The target is the CRISPR-associated endoribonuclease Cas2 from Bacteroidota.

Target sequence: MWVLVFFDLPTETSTDRKRATRFRKDLLDDGFNMFQFSIYIRFCASRANAEVHTKRVKRALPKHGKVGVMQITDKQFGMMELFHCQKEVEKETPNQQLELF

Starting nanobody, numbered sequentially along the chain like the target: QVQLVESGGGLVQPGGSLRLSCAASGFTFSSYVMGWFRQDPGKEREFVAALDSRRNYAAYADSVKGRFTISRDNAKNTLYLQMNNPKPEDTAVYYCARAKEWYISAKAEYYDYWGQGTQVTVSS

Modelled complex:
């Protein structure tokens, strides 16, 4: 199982930014890793383990903002497609292309 | 023939460090999810860590997270387990394993090839 946490937190004031930083730290301290900005993931060896960490996230929720928490299976996580949307061919892309048109 | 050969086990003091190695042969090492399991006598194999080379993600059992690091060198066909700050509870035979599937699992039945194991003993 993987636990995914994704959020949109206020950052307009110093207090808001401090609360957002605190929430990120709480996730890291509980064994989550940053997957993308504002998306954190945690591997859990069982469904019961995923429930424990989901409950800990719910207890650590900030007072303001939107937070989603989702559990997915190992297979579902493995099915995730990730794209880096950028131009792959530049004037200086020497070792990736053997021929050009 | 698929072969997995673990090395680097031995006696280590609590708070020390040890690095396990697993030499792989007989398959395209870089294409497979690889894992470490451990076993006490008379118990089932326990998941320790696994590494997905395609997505460069690692998963850890809670008991070792923050202390152990799984890594691989595809050029050398070698899997590693860096064991920092080992505890007496980490004493076990450690097994290198190859996953059947392209995704990480903590379940031993999802692994089809196993090494012979290497003993790690953490003394007090």
């Amino acid at each position: 199982m993987w636990v995914l946490v994704f959020f949109d937190l206020p950052t307009e004031t110093s207090t808001d930014r401090k609360r957002a930083t605190r929430f990120r730290k709480d996730l890291l301290d509980d064994g989550f890793n940053m997957f993308q900005f504002s998306i954190y993931i945690r591997f859990c060896a069982s469904r019961a383990n995923a429930e424990v960490h989901t409950k800990r996230v719910k207890r650590a929720l900030p007072k303001h903002g939107k937070v989603g928490v989702m559990q997915i299976t190992d297979k579902q996580f493995g099915m995730m497609e990730l794209f880096h949307c950028q131009k792959e061919v530049e004037k200086e892309t020497p070792n990736q292309q053997l021929e050009l048109f | 023939q698929v072969q997995l050969v673990e090395s680097g086990g031995g006696l280590v003091q609590p708070g020390g460090s040890l690095r396990l190695s697993c030499a792989a042969s007989g398959f395209t090492f870089s294409s497979y999810v690889m894992g470490w399991f451990r076993q006490d006598p008379g118990k089932e194999r326990e998941f320790v860590a696994a590494l997905d080379s395609r997505r460069n993600y690692a998963a850890y059992a809670d008991s070792v997270k923050g202390r152990f690091t799984i890594s691989r060198d595809n050029a050398k066909n070698t899997l590693y387990l860096q064991m920092n700050n080992p505890k007496p509870e980490d004493t076990a035979v450690y097994y290198c394993a190859r996953a059947k599937e392209w995704y990480i699992s903590a379940k031993a039945e999802y692994y089809d090839y196993w090494g012979q194991g290497t003993q790690v003993t953490v003394s007090s």

No binding was measured for this document, and every structure and outcome in it is a prediction.

The first variant swapped the binder's Ile104 to Tyr in CDR3, where the isoleucine had rested against the target's Phe43. The predicted takeaway was that binding deteriorated. No reliable bound arrangement emerged, so a poor fit for the larger ring was only a guess. The starting design remained the parent, the best design so far and the base for further swaps.

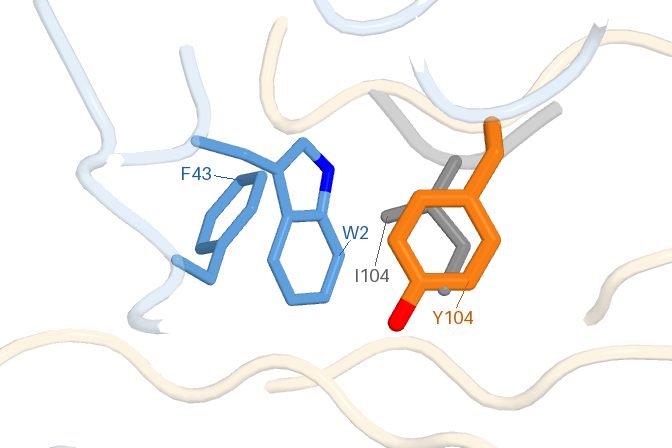
Ile104 to Tyr, overlaid on the parent's pose, with the old side chain gray, the new one orange and target Trp2 and Phe43 blue. Only one of the repeated predictions is pictured each time, with dashes for its possible hydrogen bonds; only those that persist from model to model count as bonds in the text.

Two CDR2 swaps came next, Arg55 to Val and Ala59 to Leu. The arginine had touched target Met80 and hydrogen-bonded to the backbone of Gly78 and Met80, while the alanine lay against target Trp2 and Phe43. In this variant, the modelled bond with the target was weaker than in the parent. Its position on the target was uncertain. Valine cannot make those side-chain hydrogen bonds, and leucine may have been too bulky, but either could have been responsible.

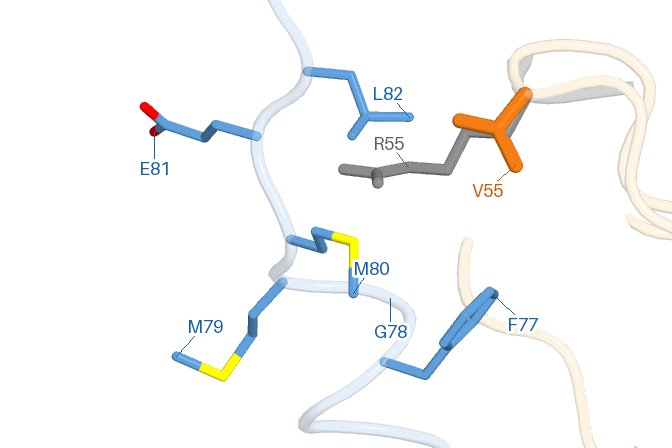
Arg55 to Val on the parent's pose, near target Gly78, Met80 and Leu82.

Arg55 to Lys was then paired with Tyr103 to Phe, altering the same hydrogen-bond donor and a CDR3 ring that leaned on target Asp74 and Lys75. With these swaps, the complex was expected to form less readily. The model settled on no clear placement. Although conservative, both swaps reduced hydrogen-bonding capacity, which may have mattered.

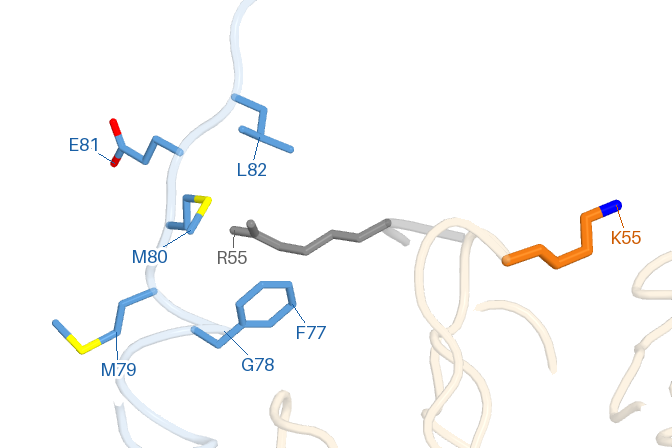
Arg55 to Lys on the parent's pose, near target Gly78 and Met80.

Another variant combined Tyr57 to Leu in CDR2 with Ser105 to Gln in CDR3. The tyrosine had covered target Phe35, Phe77 and Leu82, whereas the serine only grazed target Asp74. Were the pair adopted, the target was predicted to be held more weakly. Without a trustworthy structure, the loss could not be assigned to either swap.

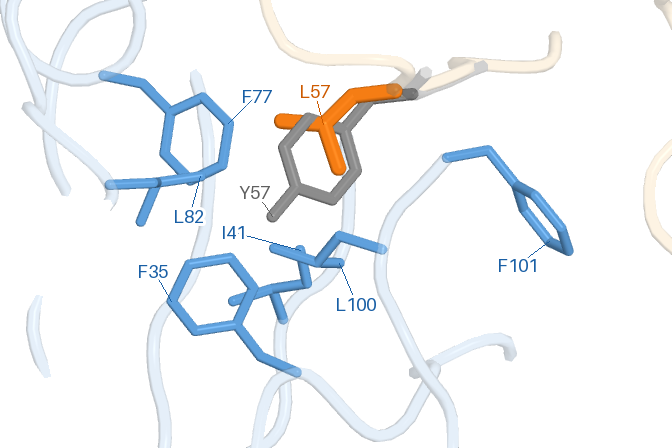
Tyr57 to Leu, among target Phe35, Ile41, Phe77 and Leu82.

Ala106 to Pro changed a small CDR3 residue nestled against target Phe43 and Ala45. Carrying it, the nanobody was computed to be a weaker binder than the parent. No dependable pose resulted. Proline restricts the backbone and lacks an amide hydrogen, so it may have distorted the loop.

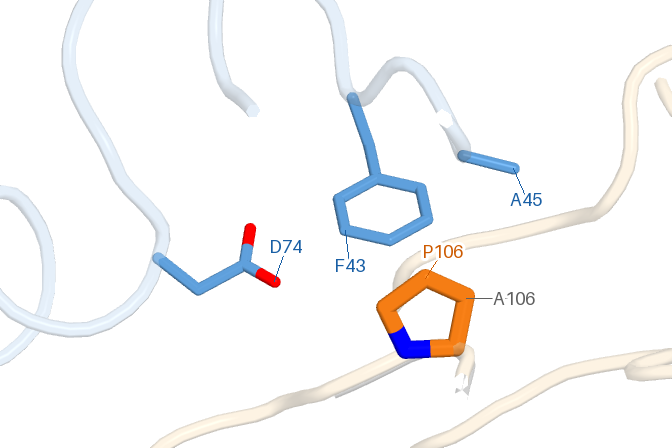
Ala106 to Pro on the parent's pose, near target Phe43 and Ala45.

Tyr103 to Phe returned alongside Ser105 to Val, removing two hydroxyls near target Asp74, which the tyrosine had pressed against and the serine had brushed. This variant behaved in the model as a compromised binder. Its contacts could not be established, though an acidic neighbor might well prefer polar groups.

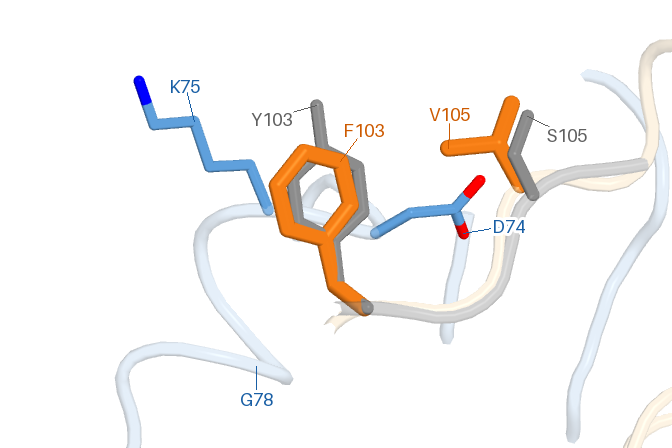
Tyr103 to Phe and Ser105 to Val on the parent's pose, near target Asp74 and Lys75.

Tyr57 to Gly and Ser105 to Tyr took the ring off the target's Phe35, Phe77 and Leu82 and added one at the serine's marginal contact with Asp74. The takeaway was a predicted decline in binding. The pose was again uncertain, leaving backbone flexibility at 57 and bulk at 105 as competing explanations.

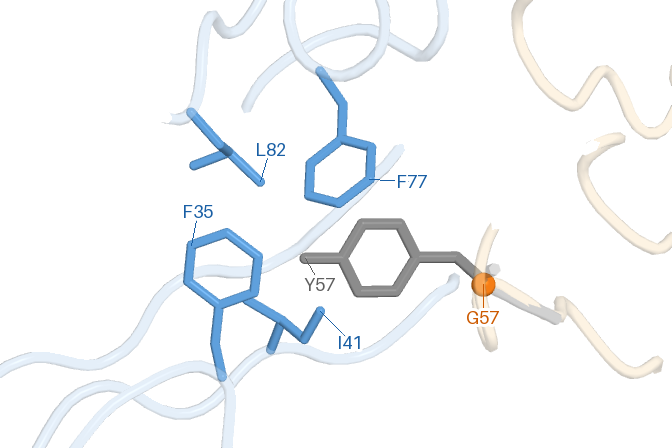
Tyr57 to Gly on the parent's pose, near target Phe35, Phe77 and Leu82.

Ala106 to Leu enlarged the side chain facing target Phe43 and Ala45. Here the computed bond with the target was weaker than the parent's. No convincing complex appeared. Together with the proline result, this suggested a spot with room for little more than a methyl group.

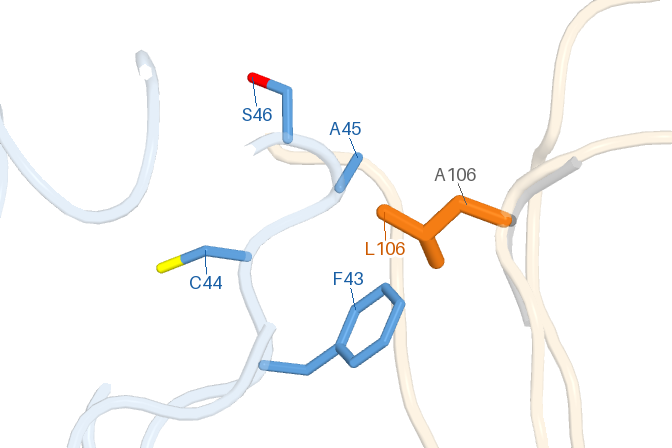
Ala106 to Leu on the parent's pose, near target Phe43 and Ala45.

Tyr103 to Gly and Ile104 to Leu altered neighbors that had touched target Asp74 and Lys75, and target Phe43, respectively. If the binder underwent both, its complex was predicted to form less readily. The model could not place it securely. Losing the whole ring seemed the more drastic change, but the swaps were not separated. The starting design was still the parent.

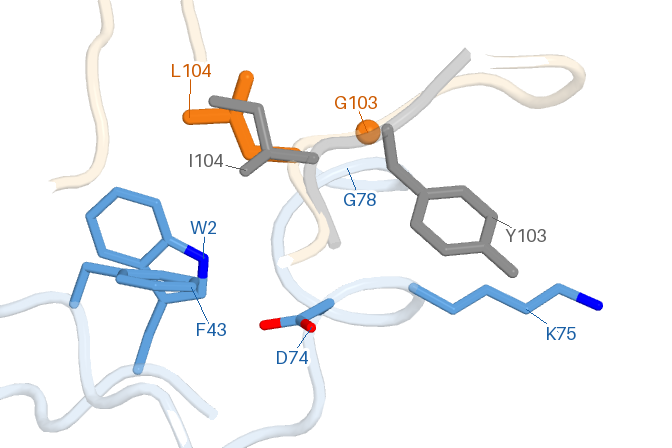
Tyr103 to Gly and Ile104 to Leu on the parent's pose, near target Phe43, Asp74 and Lys75.

Tyr57 to Ala, on its own, cut the ring on target Phe35, Phe77 and Leu82 back to a methyl. With this swap adopted, the target was expected to be held far more tightly, and the variant became the parent. Ala57 touched only Phe77, but contacts grew elsewhere: binder Arg55 settled against target Gly78, Trp102 hydrogen-bonded to that glycine's backbone, and Ile104 reached target Trp2. The tyrosine had perhaps kept the loops from seating well. The earlier leucine and glycine variants had also changed Ser105, which may have masked any such benefit.

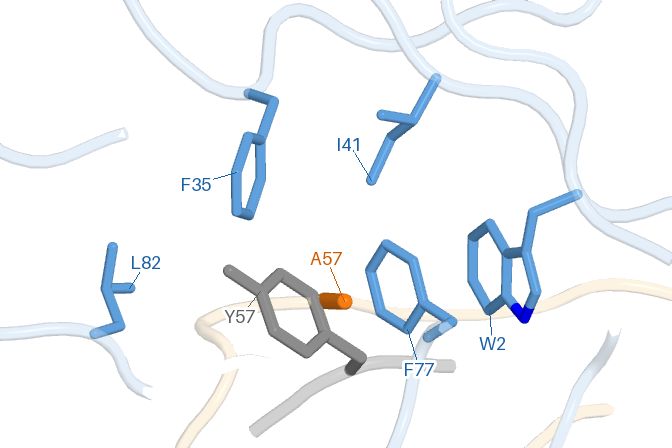
Tyr57 to Ala, with target Trp2, Phe35, Phe77 and Leu82.

Trp102 to His and Ile104 to Met followed in CDR3. The tryptophan had lain across target Lys75, Gly78 and Met79, with its hydrogen bond to Gly78, and the isoleucine had touched target Trp2. Carrying both, the nanobody was predicted to be a stronger binder, and it became the parent. His102 merely skimmed Gly78, while Met104 contacted both Trp2 and Phe77. Framework Lys65 also shifted from target Arg42 to Gly31. Flexible methionine plausibly suited the two aromatic rings, although neither swap could take sole credit.

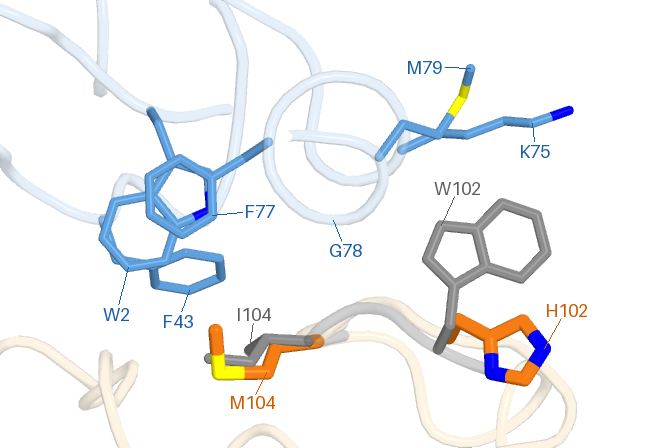
Trp102 to His and Ile104 to Met, with target Trp2, Lys75, Phe77 and Gly78.

Phe29 to Val changed a CDR1 residue with no consistent hold on the target. The variant behaved as a compromised binder in the prediction. Valine made no lasting contact either, so contacts did not explain the result. This phenylalanine often supports the nanobody's own loop structure, and may have done so here.

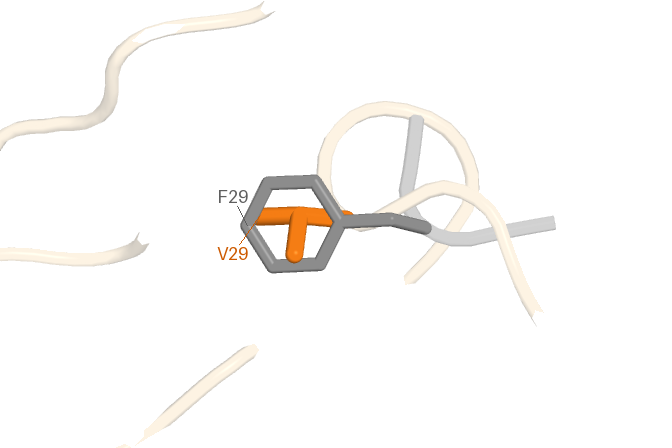
Phe29 to Val, with the parent overlaid on the variant's pose and no target residue close enough to draw.

Arg54 to Tyr and Asn56 to Glu replaced CDR2 residues that lightly brushed target Leu82 and Phe35, respectively. The modelled takeaway was that binding deteriorated sharply. Tyr54 made no stable contact, and Glu56 just reached Leu82. Such faint contacts explained little, though a negative charge beside a hydrophobic patch may have been costly.

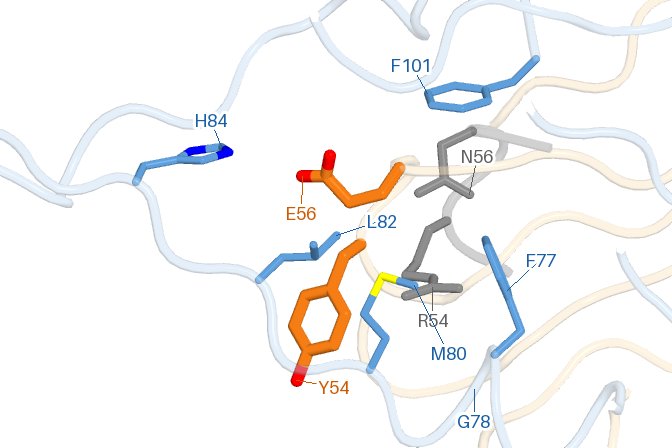
Arg54 to Tyr and Asn56 to Glu, near target Phe77, Met80 and Leu82.

Ser105 to Arg put a long, positive side chain where serine had grazed target Asp74. The predicted bond with the target was far weaker than in the parent. No credible pose was found, despite the opportunity for a salt bridge. Since glutamine, valine and tyrosine had also appeared in losing variants, the position probably needed to stay small.

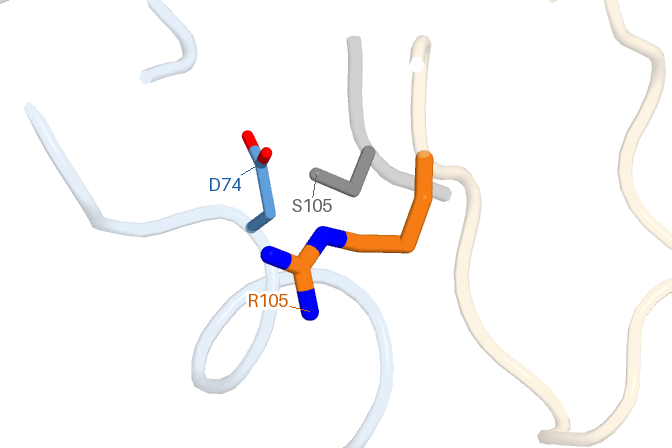
Ser105 to Arg, beside target Asp74.

Tyr103 to Glu replaced the ring on target Asp74 and Lys75 with an acid. After this swap, the complex was expected to form far less readily. Glutamate touched the same two residues. Repulsion from Asp74 and loss of the ring's broad surface may have outweighed any attraction to Lys75.

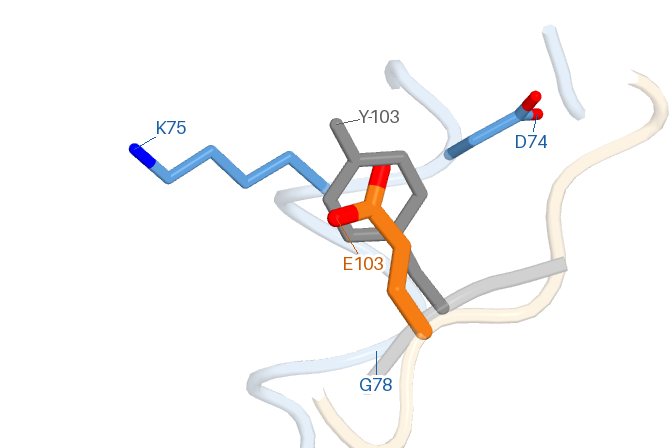
Tyr103 to Glu, with target Asp74, Lys75 and Gly78.

Met104 to Tyr changed the side chain lying against target Trp2 and Phe77. Were it adopted, the target was predicted to be held much more weakly. Tyrosine kept both partners, so the contacts alone gave no explanation. As in the first variant, a rigid ring with a polar tip seemed ill suited to this site.

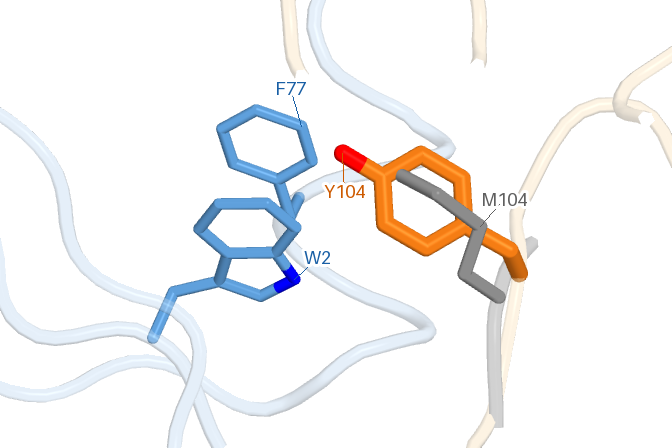
Met104 to Tyr, with target Trp2 and Phe77.

Arg54 to Lys was combined with Met104 to Phe. The arginine had skimmed target Leu82, and the methionine had met Trp2 and Phe77. Carrying the pair, the nanobody was modelled as a weaker binder than the parent. Lys54 still skimmed Leu82, and Phe104 added target Phe43 and Asp74 to its partners, but binder Tyr103 lost Asp74. The ring may have gained its contacts by displacing its neighbor.

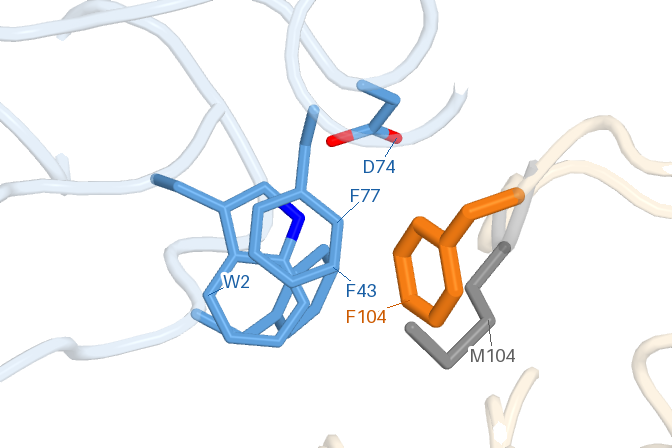
Met104 to Phe, with target Trp2, Phe43, Asp74 and Phe77.

Ala57 to Phe and Ala106 to Pro changed one alanine on target Phe77 and another on target Phe43 and Ala45. The variant behaved as a severely compromised binder in the computation. Phe57 lay against target Trp2, Asn33 and Ile41, away from Phe77, and Pro106 kept only Phe43. Binder Ser105 now touched and hydrogen-bonded to target Asp74, which Tyr103 lost. Proline, already unfavorable alone, was the likelier cause of this rearrangement.

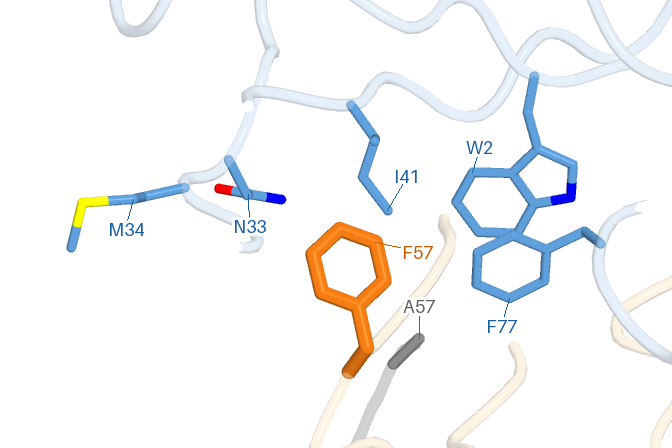
Ala57 to Phe, with target Trp2, Asn33, Ile41 and Phe77.

Arg54 to Lys and Ala57 to Phe were then brought together, at the faint contact with target Leu82 and the methyl on target Phe77. The predicted takeaway was that binding improved, and both swaps were kept. Lys54 had no persistent contact, and binder Ala59 lost target Trp2, but Phe57 spread over target Phe35, Ile41, Phe77 and Leu82. This nonpolar patch plausibly welcomed a ring without tyrosine's hydroxyl, provided the neighboring loop kept its shape. The lysine's share was not isolated.

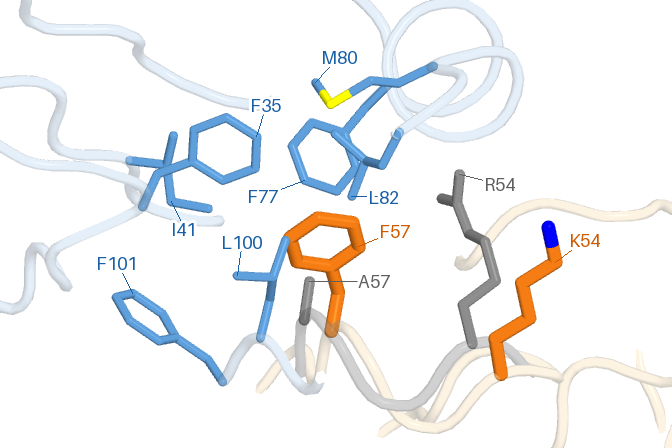
Arg54 to Lys and Ala57 to Phe, with target Phe35, Ile41, Phe77 and Leu82.

That variant was the best overall, with a confidently modelled interface and far better predicted binding than the start. It carried Arg54 to Lys, Tyr57 to Phe, Trp102 to His and Ile104 to Met.

Final sequence: QVQLVESGGGLVQPGGSLRLSCAASGFTFSSYVMGWFRQDPGKEREFVAALDSKRNFAAYADSVKGRFTISRDNAKNTLYLQMNNPKPEDTAVYYCARAKEHYMSAKAEYYDYWGQGTQVTVSS

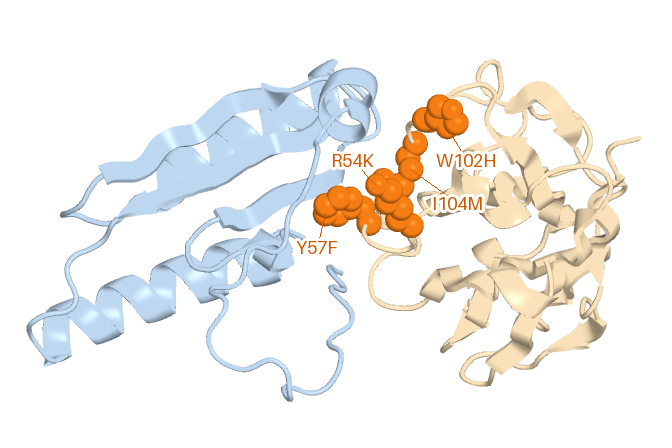
The final complex, with the target pale blue, the binder pale orange and the side chains that differ from the start as orange spheres.

The predictions favored a binder that covered the target's hydrophobic surface with well-fitted nonpolar side chains. These were phenylalanine at 57 for target Phe35, Ile41, Phe77 and Leu82, methionine at 104 for Trp2, and alanine at 106 for Phe43 and Ala45. Binder Phe47 and Ala59 also lay on Phe43, and Tyr103 supplied a ring against target Asp74 and Lys75. Two framework residues, never varied, added polar anchors: Asp62 formed a salt bridge with target Arg42 and a hydrogen bond with Asn49, while Lys65 hydrogen-bonded to the backbone of Gly31, despite sitting near the like-charged Arg42.

The predictions argued against tyrosine at 57, aromatic rings at 104, an acid at 103, larger residues at 105, and proline or leucine at 106. They also favored keeping Phe29 and, on evidence from paired swaps only, Arg55 and Asn56.